Interviewer: The target is a DUF59 domain-containing protein from a Chloroflexota bacterium: MSEQTVSREDVIAVLEGVLDPELHLDIWNLGLVYEVKPDAGKVDIEMTLTSPMCPYGPQLISETQRSVEEMEKVDEVNIEIVWDPPWSMDMMSEDLKFMLGRG

The starting antibody Fv, numbered sequentially along each chain, is: VH: QVQLQQSGAELAKPGASVNLSCKASGYTFTSSLMHWVKQRPGQGLEWIGYIDPKLNILSYNQQFKDKATLTADKSSSTAYMQLSRLTYEDSSVYYCARDLHEEFSFDLIMDVWGTGTTVTVSS VL: DVLMTQIPLSLPVSLGDQASISCRSSQNLVDEDGNTYLEWYLQKPGQSPKLLIYKGSNRFSGVPDRFSGSGSGTDFTLKISRVEAEDLGVYYCFQGALGPATFGSGTKLEIK

Computed backbone of the complex, before any changes:
Amino acid sequence: MSEQTVSREDVIAVLEGVLDPELHLDIWNLGLVYEVKPDAGKVDIEMTLTSPMCPYGPQLISETQRSVEEMEKVDEVNIEIVWDPPWSMDMMSEDLKFMLGRG
Amino acid sequence: QVQLQQSGAELAKPGASVNLSCKASGYTFTSSLMHWVKQRPGQGLEWIGYIDPKLNILSYNQQFKDKATLTADKSSSTAYMQLSRLTYEDSSVYYCARDLHEEFSFDLIMDVWGTGTTVTVSS
Amino acid sequence: DVLMTQIPLSLPVSLGDQASISCRSSQNLVDEDGNTYLEWYLQKPGQSPKLLIYKGSNRFSGVPDRFSGSGSGTDFTLKISRVEAEDLGVYYCFQGALGPATFGSGTKLEIK
């Protein structure tokens, strides 16, 4: 019996606590996370950055890795950095777009 | 001295899979990204992707995302690439290459290269 | 994807000549701090590629000073002041900073 399954919603909650150091907004609402696939104690994440030349990119990726890895019931985290599609402001959550006046 | 020893030549049929290995020595395996590069006979170089063996961070060239799977085994200091659903276009030499940086970086620079593994896809 | 265009595709030379190889990128490879994200590799016949120049103009360890890299923006040049027999092979420019890393098509340096 496995009651130790990490849910997608649990991972998303952690990602909402990880802030982009340039924008000071969380990576989930920014739309930087393209996929979250928990499978028992393994979590596979596809994510991107606001720009390929972002000087804070490595730190952000490492913080994301560490934050998800620290979750109870998570044994392994794999992050794939993707550049296609390129990120744009249209990928932000509707709530964040509304807050910033982009509608 | 830093060395990347790649596995021996592979002969495979269309539709099969092969697993290529790249054993690192002479440096801390987890300190640097490991890149993979394809070279078709008489052709130029194509970047496949990298793996960060410390953090399990991956990046793929989109052209290879459904073809190549990169993994790493810290205990044996070995990076692996699986090529799946082989076609004649996959016949190439495949190189592994270490990133110059001793930490995760988006400034990709390949300072040490393996000797290459030839994959031949033939019916 | 960043397209890397090399000219010429083949460069026949005599030993002792100066050689000049051009690489043009479809996007700017220089950041706002002035860092250049352009590498040059040499693949000698029957060998793996080797790093020659990184970040536009820095010679990698053990690379002779007859090799120099220059350029900015989208236009980059590798020069060899006096070609020696050991310099023959295929030269590739490379960028690894903008999304998926990409190589140029290569320039073959060969004897006339």
């Amino acid at each position: 019996m496995s009651e130790q399954t990490v849910s997608r919603e649990d991972v998303i909650a952690v990602l909402e606590g990880v802030l982009d150091p340039e924008l000071h907004l969380d990576i989930w609402n920014l739309g930087l996370v393209y996929e979250v696939k928990p499978d028992a104690g393994k979590v596979d994440i596809e994510m991107t950055l606001t720009s390929p030349m972002c000087p804070y990119g490595p730190q952000l990726i490492s913080e994301t890795q560490r934050s998800v890895e620290e979750m109870e019931k998570v044994d392994e985290v794999n992050i794939e950095i993707v550049w296609d599609p390129p990120w744009s402001m249209d990928m932000m959550s509707e709530d964040l777009k509304f807050m910033l006046g982009r509608g | 001295q830093v060395q990347l020893q790649q596995s021996g030549a592979e002969l495979a049929k269309p539709g099969a899979s092969v697993n290529l290995s790249c054993k690192a020595s002479g440096y801390t395996f987890t300190s640097s990204l490991m890149h993979w590069v394809k070279q078709r006979p008489g052709q130029g170089l194509e970047w496949i992707g990298y793996i960060d063996p410390k953090l399990n961070i991956l990046s793929y060239n989109q052209q290879f995302k459904d073809k190549a799977t990169l993994t790493a085994d810290k205990s044996s200091s070995t990076a692996y690439m699986q090529l799946s659903r082989l076609t004649y276009e996959d016949s190439s030499v495949y190189y592994c290459a270490r990133d110059l940086h001793e930490e995760f970086s988006f400034d990709l620079i390949m300072d040490v290269w393996g000797t290459g593994t030839t994959v031949t896809v033939s019916s | 994807d960043v397209l890397m265009t090399q000219i010429p595709l083949s460069l026949p030379v005599s030993l002792g000549d100066q050689a000049s190889i051009s690489c043009r990128s479809s996007q700017n490879l220089v950041d706002e701090d002035g860092n250049t994200y352009l590498e040059w590799y040499l693949q000698k016949p029957g060998q793996s590629p080797k790093l020659l120049i990184y970040k536009g103009s820095n010679r990698f360890s053990g690379v002779p000073d007859r090799f120099s890299g220059s350029g900015s923006g989208t236009d980059f040049t590798l020069k060899i002041s006096r070609v020696e027999a050991e310099d023959l092979g295929v030269y590739y420019c490379f960028q690894g900073a903008l999304g998926p890393a990409t190589f140029g098509s290569g320039t073959k340096l060969e004897i006339k």

Designer: All structures and binding outcomes here are computed rather than measured.

Interviewer: Heavy-chain Ser59, in CDR-H2, hydrogen-bonds to the backbone of target Ile81. Does p.Ser59Leu do anything to binding at all?

Designer: Yes, it weakens predicted binding greatly. The variant has no reliably modelled position on the target. Leucine lacks a hydroxyl, so losing that hydrogen bond may contribute. The starting design remains the parent, the one each edit builds on.

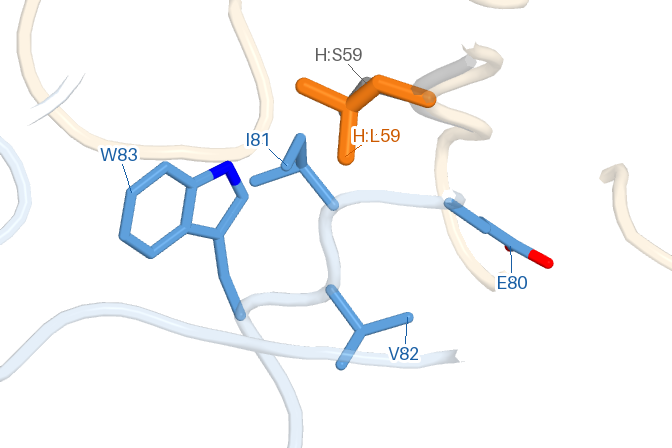
Heavy-chain p.Ser59Leu overlaid on the parent's pose, with the old side chain gray, the new one orange, and target Glu80, Ile81, Val82 and Trp83 blue. Dashes in these pictures mark polar contacts in a single prediction; the discussion ignores those that don't recur across predictions.

Interviewer: Next door, heavy-chain Leu58 forms backbone-to-backbone hydrogen bonds with target Ile79 and Ile81. Judge p.Leu58Met: does binding drop?

Designer: Yes, predicted binding drops steeply, and the parent stays. No dependable complex emerges. Methionine could make the same backbone bonds, so they don't explain the loss.

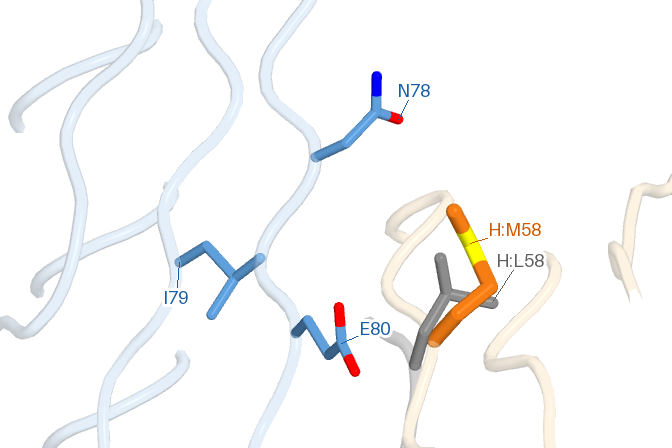
Heavy-chain p.Leu58Met overlaid on the parent's pose, beside target Asn78, Ile79 and Glu80.

Interviewer: At that same backbone pairing, would heavy-chain p.Leu58Ile tighten or loosen the grip?

Designer: Loosen it considerably, the prediction says, so leucine stays. The docking is uncertain. Isoleucine branches closer to the backbone, which suggests that shape matters here even when size and hydrophobicity are preserved.

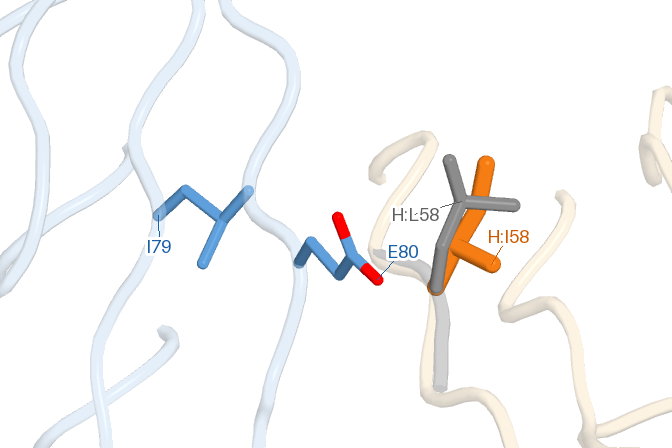
Heavy-chain p.Leu58Ile with target Ile79 and Glu80.

Interviewer: Heavy-chain Phe106, in CDR-H3, rests against target Leu49, Gly57 and Pro58. How does p.Phe106Ser change affinity?

Designer: It is predicted to lower it, and the edit is dropped. The new contacts can't be trusted, but a small polar serine probably covers this nonpolar patch poorly.

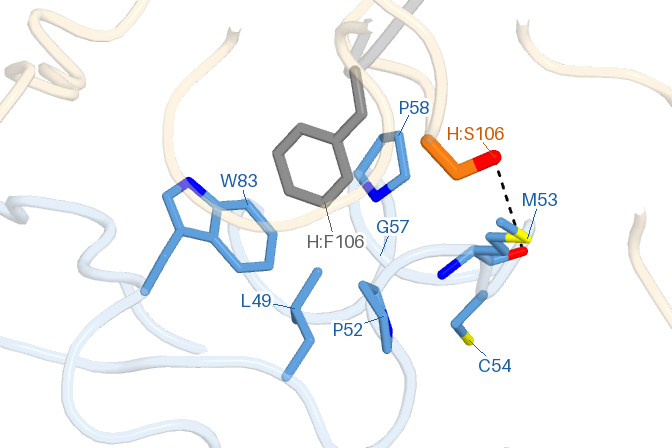
Heavy-chain p.Phe106Ser among target residues including Leu49, Gly57 and Pro58.

Interviewer: Back at heavy-chain Leu58, paired with target Ile79 and Ile81, does the p.Leu58Glu design bind less or more avidly than the parent?

Designer: Far less avidly, as modelled, so the parent stands. There is no convincing bound arrangement. A negative charge near target Glu80 could be unwelcome, though uncharged replacements also fare badly, so charge can't be the whole explanation.

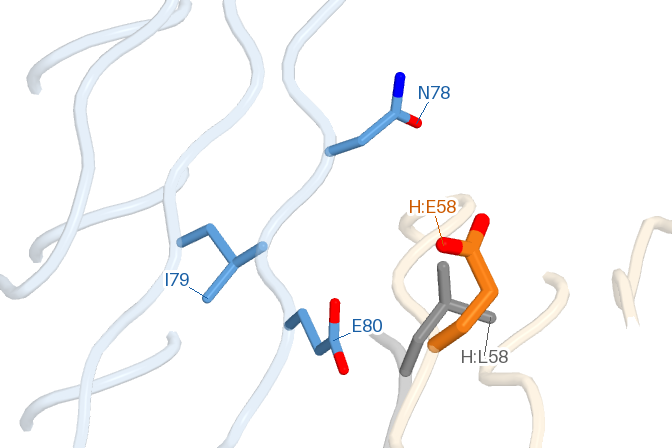
Heavy-chain p.Leu58Glu overlaid on the parent's pose, near target Asn78, Ile79 and Glu80.

Interviewer: Light-chain Ala97, in CDR-L3, just grazes target Pro52 and Met53. Does p.Ala97Tyr do anything to binding?

Designer: Yes, it sharply weakens computed binding, and alanine stays. The antibody's placement becomes doubtful. There may be too little room for a tyrosine ring beside that target loop.

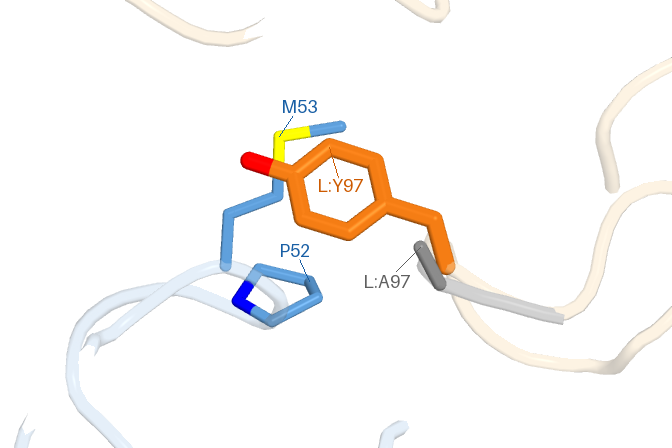
Light-chain p.Ala97Tyr overlaid on the parent's pose, with target Pro52 and Met53.

Interviewer: Heavy-chain Ser59 has that hydrogen bond to target Ile81. Judge p.Ser59Thr: does binding drop?

Designer: Yes, it is predicted to drop a long way, so serine is kept. The complex is too uncertain to read. Threonine retains a hydroxyl, but its extra methyl may crowd the site or turn the hydroxyl away from its partner.

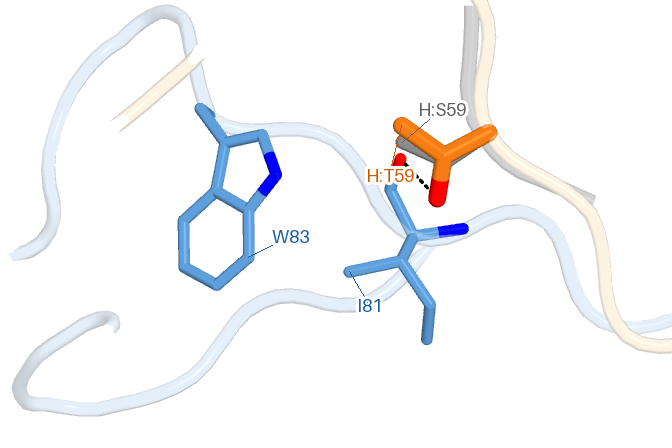
Heavy-chain p.Ser59Thr with target Ile81 and Trp83.

Interviewer: Where heavy-chain Phe106 meets target Leu49, Gly57 and Pro58, would p.Phe106Val tighten or loosen the grip?

Designer: Neither, likely. Predicted binding is about level, and the parent stays. Valine only brushes target Leu49, Pro52, Cys54, Pro58 and Ile61, while light-chain Ala97 settles against target Met53. Set beside the serine result, this suggests the position needs nonpolar character more than an aromatic ring.

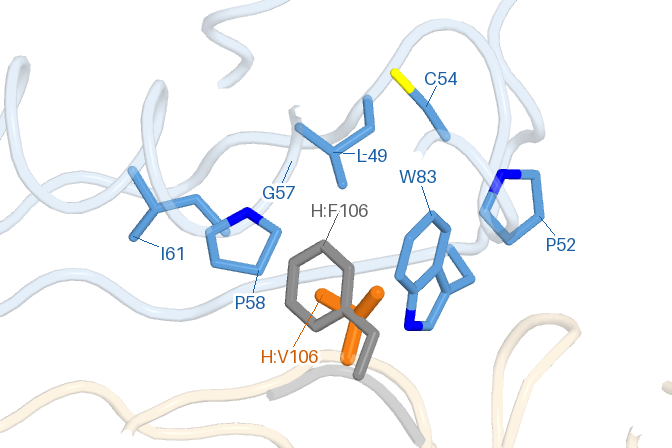
Heavy-chain p.Phe106Val among target residues including Leu49, Pro52, Cys54, Pro58 and Ile61.

Interviewer: Heavy-chain Asn56, in CDR-H2, shares a backbone hydrogen bond with target Ile79. How does p.Asn56Gln change affinity?

Designer: It lowers predicted affinity severely, so it isn't kept. No trustworthy binding geometry results. Glutamine offers the same backbone and amide with one more methylene, and the contacts don't explain why that costs so much.

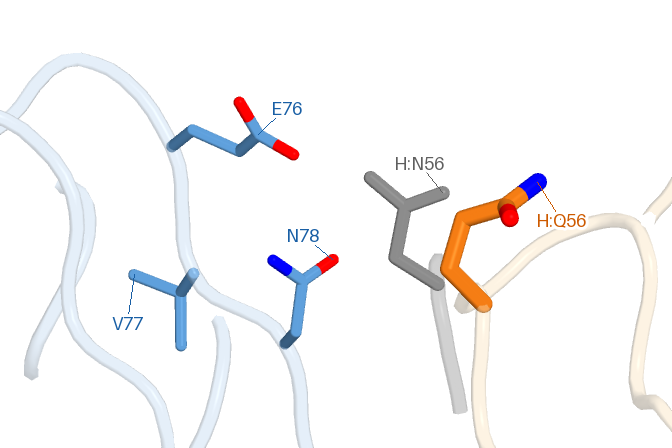
Heavy-chain p.Asn56Gln with target Glu76, Val77 and Asn78.

Interviewer: Take heavy-chain p.Asn56Lys, at the same link to target Ile79. Does that design bind less or more avidly than the parent?

Designer: About equally avidly, by prediction, so asparagine remains. Lysine keeps the backbone bond and adds a salt bridge to target Glu76. The cost of taking those charges out of water and restraining a flexible side chain may cancel the attraction.

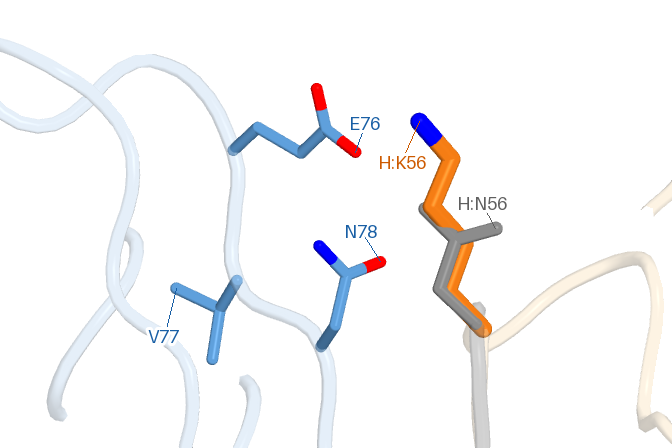
Heavy-chain p.Asn56Lys with target Glu76, Val77 and Asn78.

Interviewer: Heavy-chain Ser105, in CDR-H3, makes glancing contact with target Pro58. Does p.Ser105Asn do anything to binding at all?

Designer: Yes, it weakens modelled binding, and the parent stays. The docking is unreliable, and so faint an original contact explains little. Serine might help shape the loop.

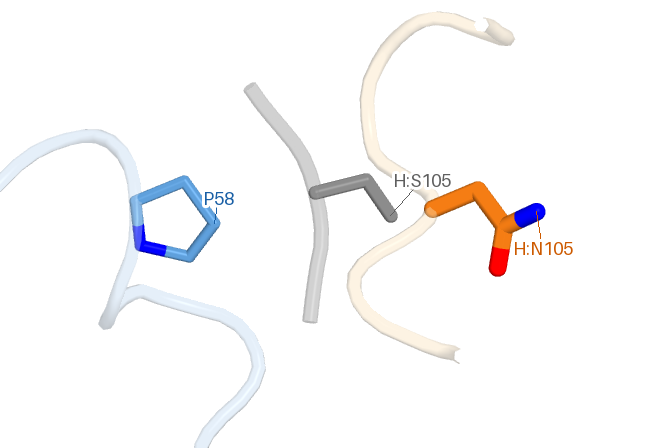
Heavy-chain p.Ser105Asn overlaid on the parent's pose, beside target Pro58.

Interviewer: Judge heavy-chain p.Ser59Pro, at the serine bonded to target Ile81: does binding drop?

Designer: Yes, computed binding falls heavily, and serine stays again. No credible complex is found. Proline removes the hydroxyl and constrains the backbone. Together with leucine and threonine, it suggests a need for both serine's small size and its hydrogen bond.

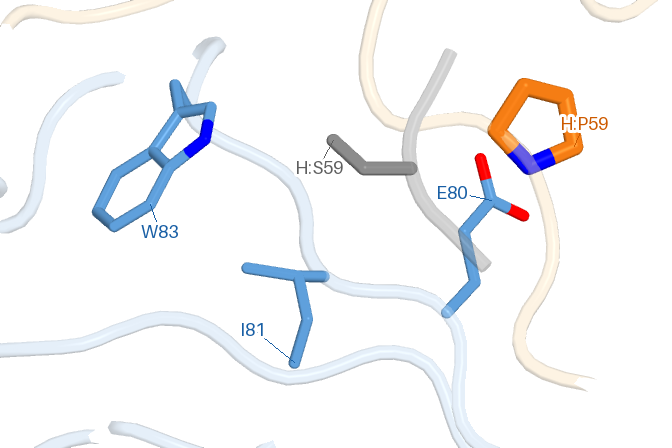
Heavy-chain p.Ser59Pro overlaid on the parent's pose, with target Glu80, Ile81 and Trp83.

Interviewer: Heavy-chain Leu58 runs alongside target Ile79 and Ile81. Would p.Leu58Asn tighten or loosen the grip?

Designer: It is expected to loosen it greatly, so the parent is unchanged. Its contacts remain uncertain. A short polar side chain may give the backbone pairing too little support.

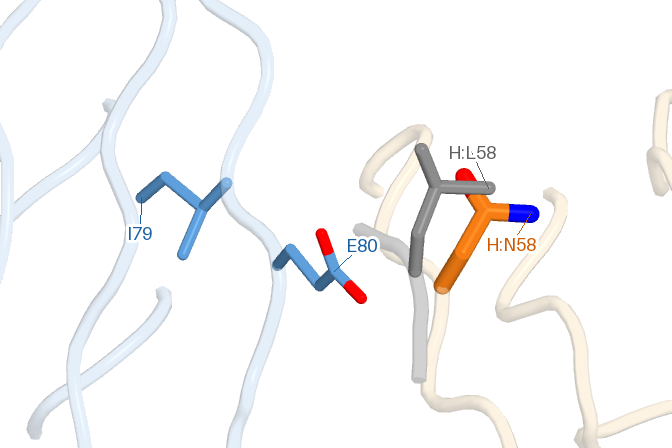
Heavy-chain p.Leu58Asn with target Ile79 and Glu80.

Interviewer: And how does heavy-chain p.Leu58Trp, at that pairing with target Ile79 and Ile81, change affinity?

Designer: It raises predicted affinity greatly, and this design becomes the parent. Tryptophan keeps the backbone bonds and lies against target Asn78 and Glu80, while heavy-chain Ser59 gains packing against target Ile81. Side chains alternate sides along a strand, so target Asn78 and Glu80 present one face. A broad, flat indole can plausibly span that face and shelter the backbone bonds as the smaller residues cannot.

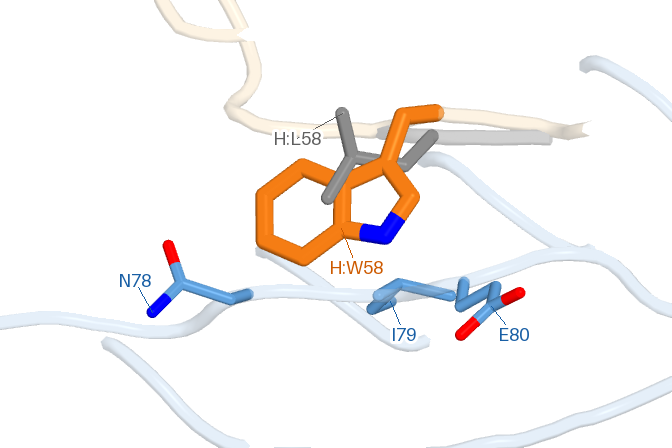
Heavy-chain p.Leu58Trp with target Asn78, Ile79 and Glu80.

Interviewer: In this parent, heavy-chain Phe106 contacts target Leu49, Gly57, Pro58, Ile81 and Trp83. Does the p.Phe106Leu design bind less or more avidly?

Designer: More avidly, as modelled, so the edit joins heavy-chain Trp58 in the parent. Leucine sits against target Gly57, Pro58 and Ile61, and heavy-chain Phe104 loses its packing against target Ile81. Fit seems to matter more than reach: leucine is nonpolar, extends further than valine, and may suit this helix better than a rigid ring.

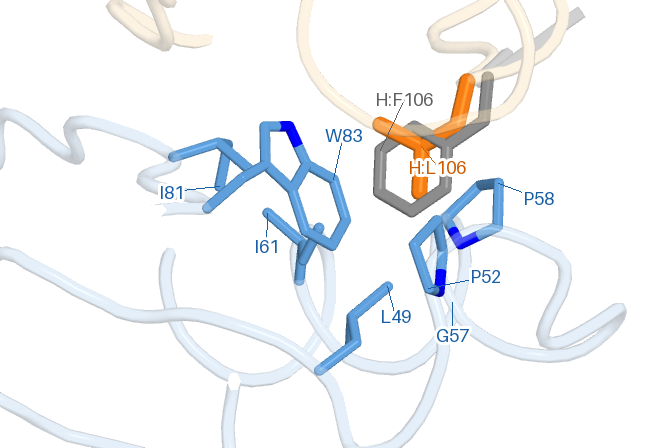
Heavy-chain p.Phe106Leu among target residues including Leu49, Gly57, Pro58 and Ile61.

Interviewer: Light-chain Leu98, in CDR-L3, leans on target Met53. Does p.Leu98Glu do anything to binding?

Designer: Yes, it weakens predicted binding, so leucine stays. Glutamate lies against target Pro52 instead, and light-chain Glu32 comes near the like-charged target Glu22. Heavy-chain Leu106 loses its packing with target Ile61, as does light-chain Pro100 with target Trp83. New contacts, heavy-chain Phe104 with target Ile81 and light-chain Asp31 with target Met53, apparently don't compensate. A charge probably suits this nonpolar stretch of loop poorly.

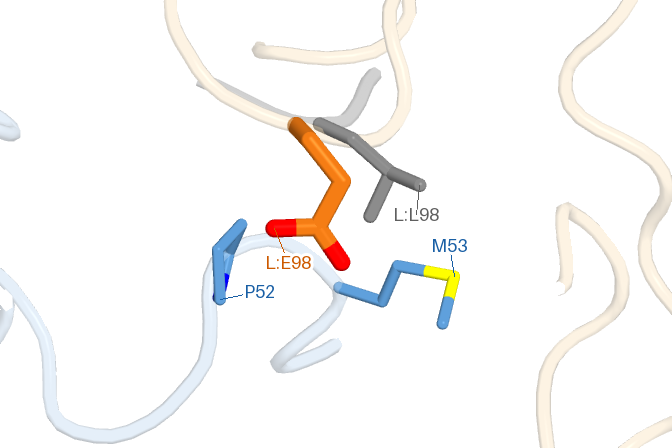
Light-chain p.Leu98Glu with target Pro52 and Met53.

Interviewer: Heavy-chain Trp58 covers target Asn78 and Glu80 and bonds to the backbone of target Ile79 and Ile81. Judge p.Trp58Ile: does binding drop?

Designer: Yes, computed binding drops, and tryptophan is kept. Isoleucine preserves the backbone bonds but loses the side-chain packing, while heavy-chain Asn56 trades packing against target Asn78 for a hydrogen bond to it. That supports the idea that the ring's coverage adds to the backbone pairing.

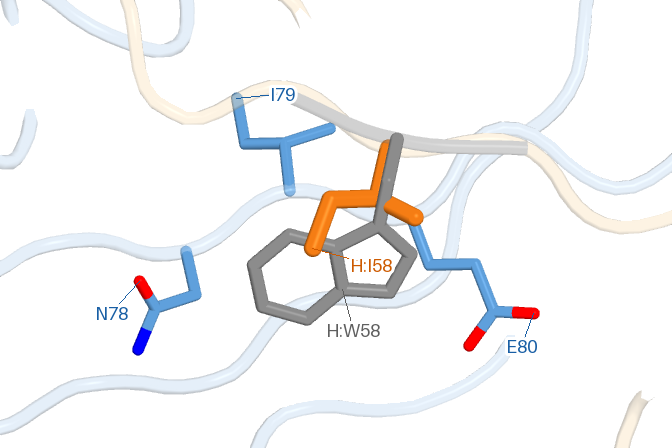
Heavy-chain p.Trp58Ile with target Asn78, Ile79 and Glu80.

Interviewer: Light-chain Leu29, in CDR-L1, scarcely reaches target Met53. Would p.Leu29Asn tighten or loosen the grip?

Designer: Tighten it, according to the prediction, and the edit is carried forward. Asparagine also only skims target Met53, so the contacts don't explain the gain. An effect on the antibody loop's shape is possible.

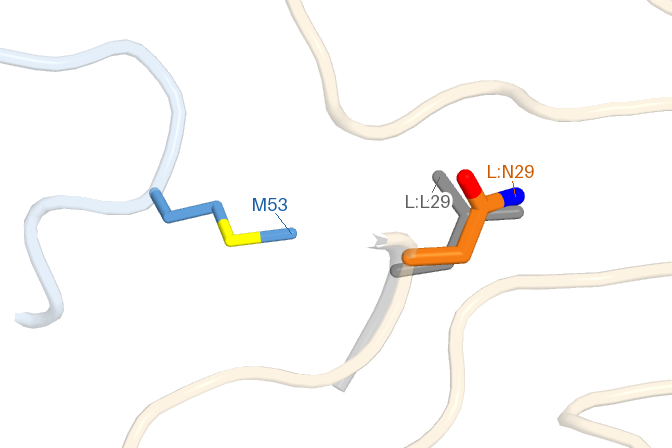
Light-chain p.Leu29Asn with target Met53.

Interviewer: Which design comes out best overall?

Designer: The one with heavy-chain p.Leu58Trp + p.Phe106Leu and light-chain p.Leu29Asn. It has a confidently modelled interface and is predicted to bind far better than the start. Its sequence is: VH: QVQLQQSGAELAKPGASVNLSCKASGYTFTSSLMHWVKQRPGQGLEWIGYIDPKLNIWSYNQQFKDKATLTADKSSSTAYMQLSRLTYEDSSVYYCARDLHEEFSLDLIMDVWGTGTTVTVSS VL: DVLMTQIPLSLPVSLGDQASISCRSSQNNVDEDGNTYLEWYLQKPGQSPKLLIYKGSNRFSGVPDRFSGSGSGTDFTLKISRVEAEDLGVYYCFQGALGPATFGSGTKLEIK

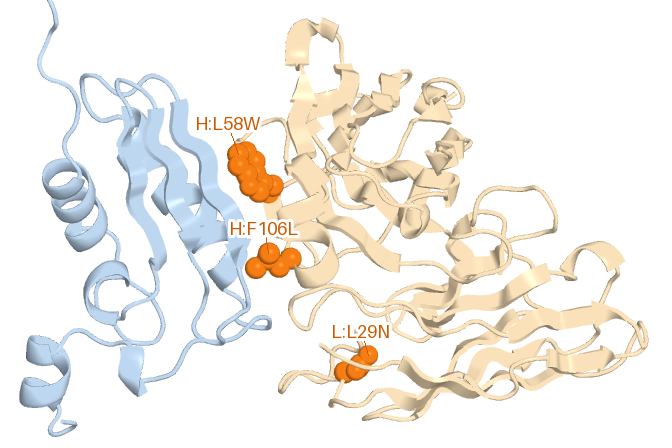
The whole final complex, with the target pale blue, the binder pale orange, and the side chains from heavy-chain p.Leu58Trp + p.Phe106Leu and light-chain p.Leu29Asn as orange spheres.

Interviewer: What does this target want from a binder?

Designer: The predictions favor a CDR-H2 that pairs with the target's strand at Ile79 and Ile81, through the backbones of heavy-chain positions 56 and 58. Position 58 does best with tryptophan across target Asn78 and Glu80, position 59 with a small, hydrogen-bonding serine, and position 56 with asparagine or lysine.

Against the target helix bearing Gly57, Pro58 and Ile61, they favor a nonpolar heavy-chain residue 106, with leucine the best tried. At target Met53, they favor keeping the nonpolar light-chain Leu98. Asparagine at light-chain 29 helps for unclear reasons.

Other modelled contacts are untested by edits. Heavy-chain Leu55, Ile57 and Phe104 meet the helix, heavy-chain Tyr60 rests on target Glu80, and heavy-chain Lys65 forms salt bridges with target Glu46 and Glu80. Light-chain Asp31 and Tyr37 touch target Met53, and light-chain Pro100 meets target Trp83.

On the heavy chain, the predictions argue against methionine, isoleucine, glutamate or asparagine at 58, leucine, threonine or proline at 59, glutamine at 56, asparagine at 105 and serine at 106. On the light chain, they disfavor a bulky tyrosine at 97 and a charged glutamate at 98. Along the paired strand, even edits that look conservative can carry a large predicted cost.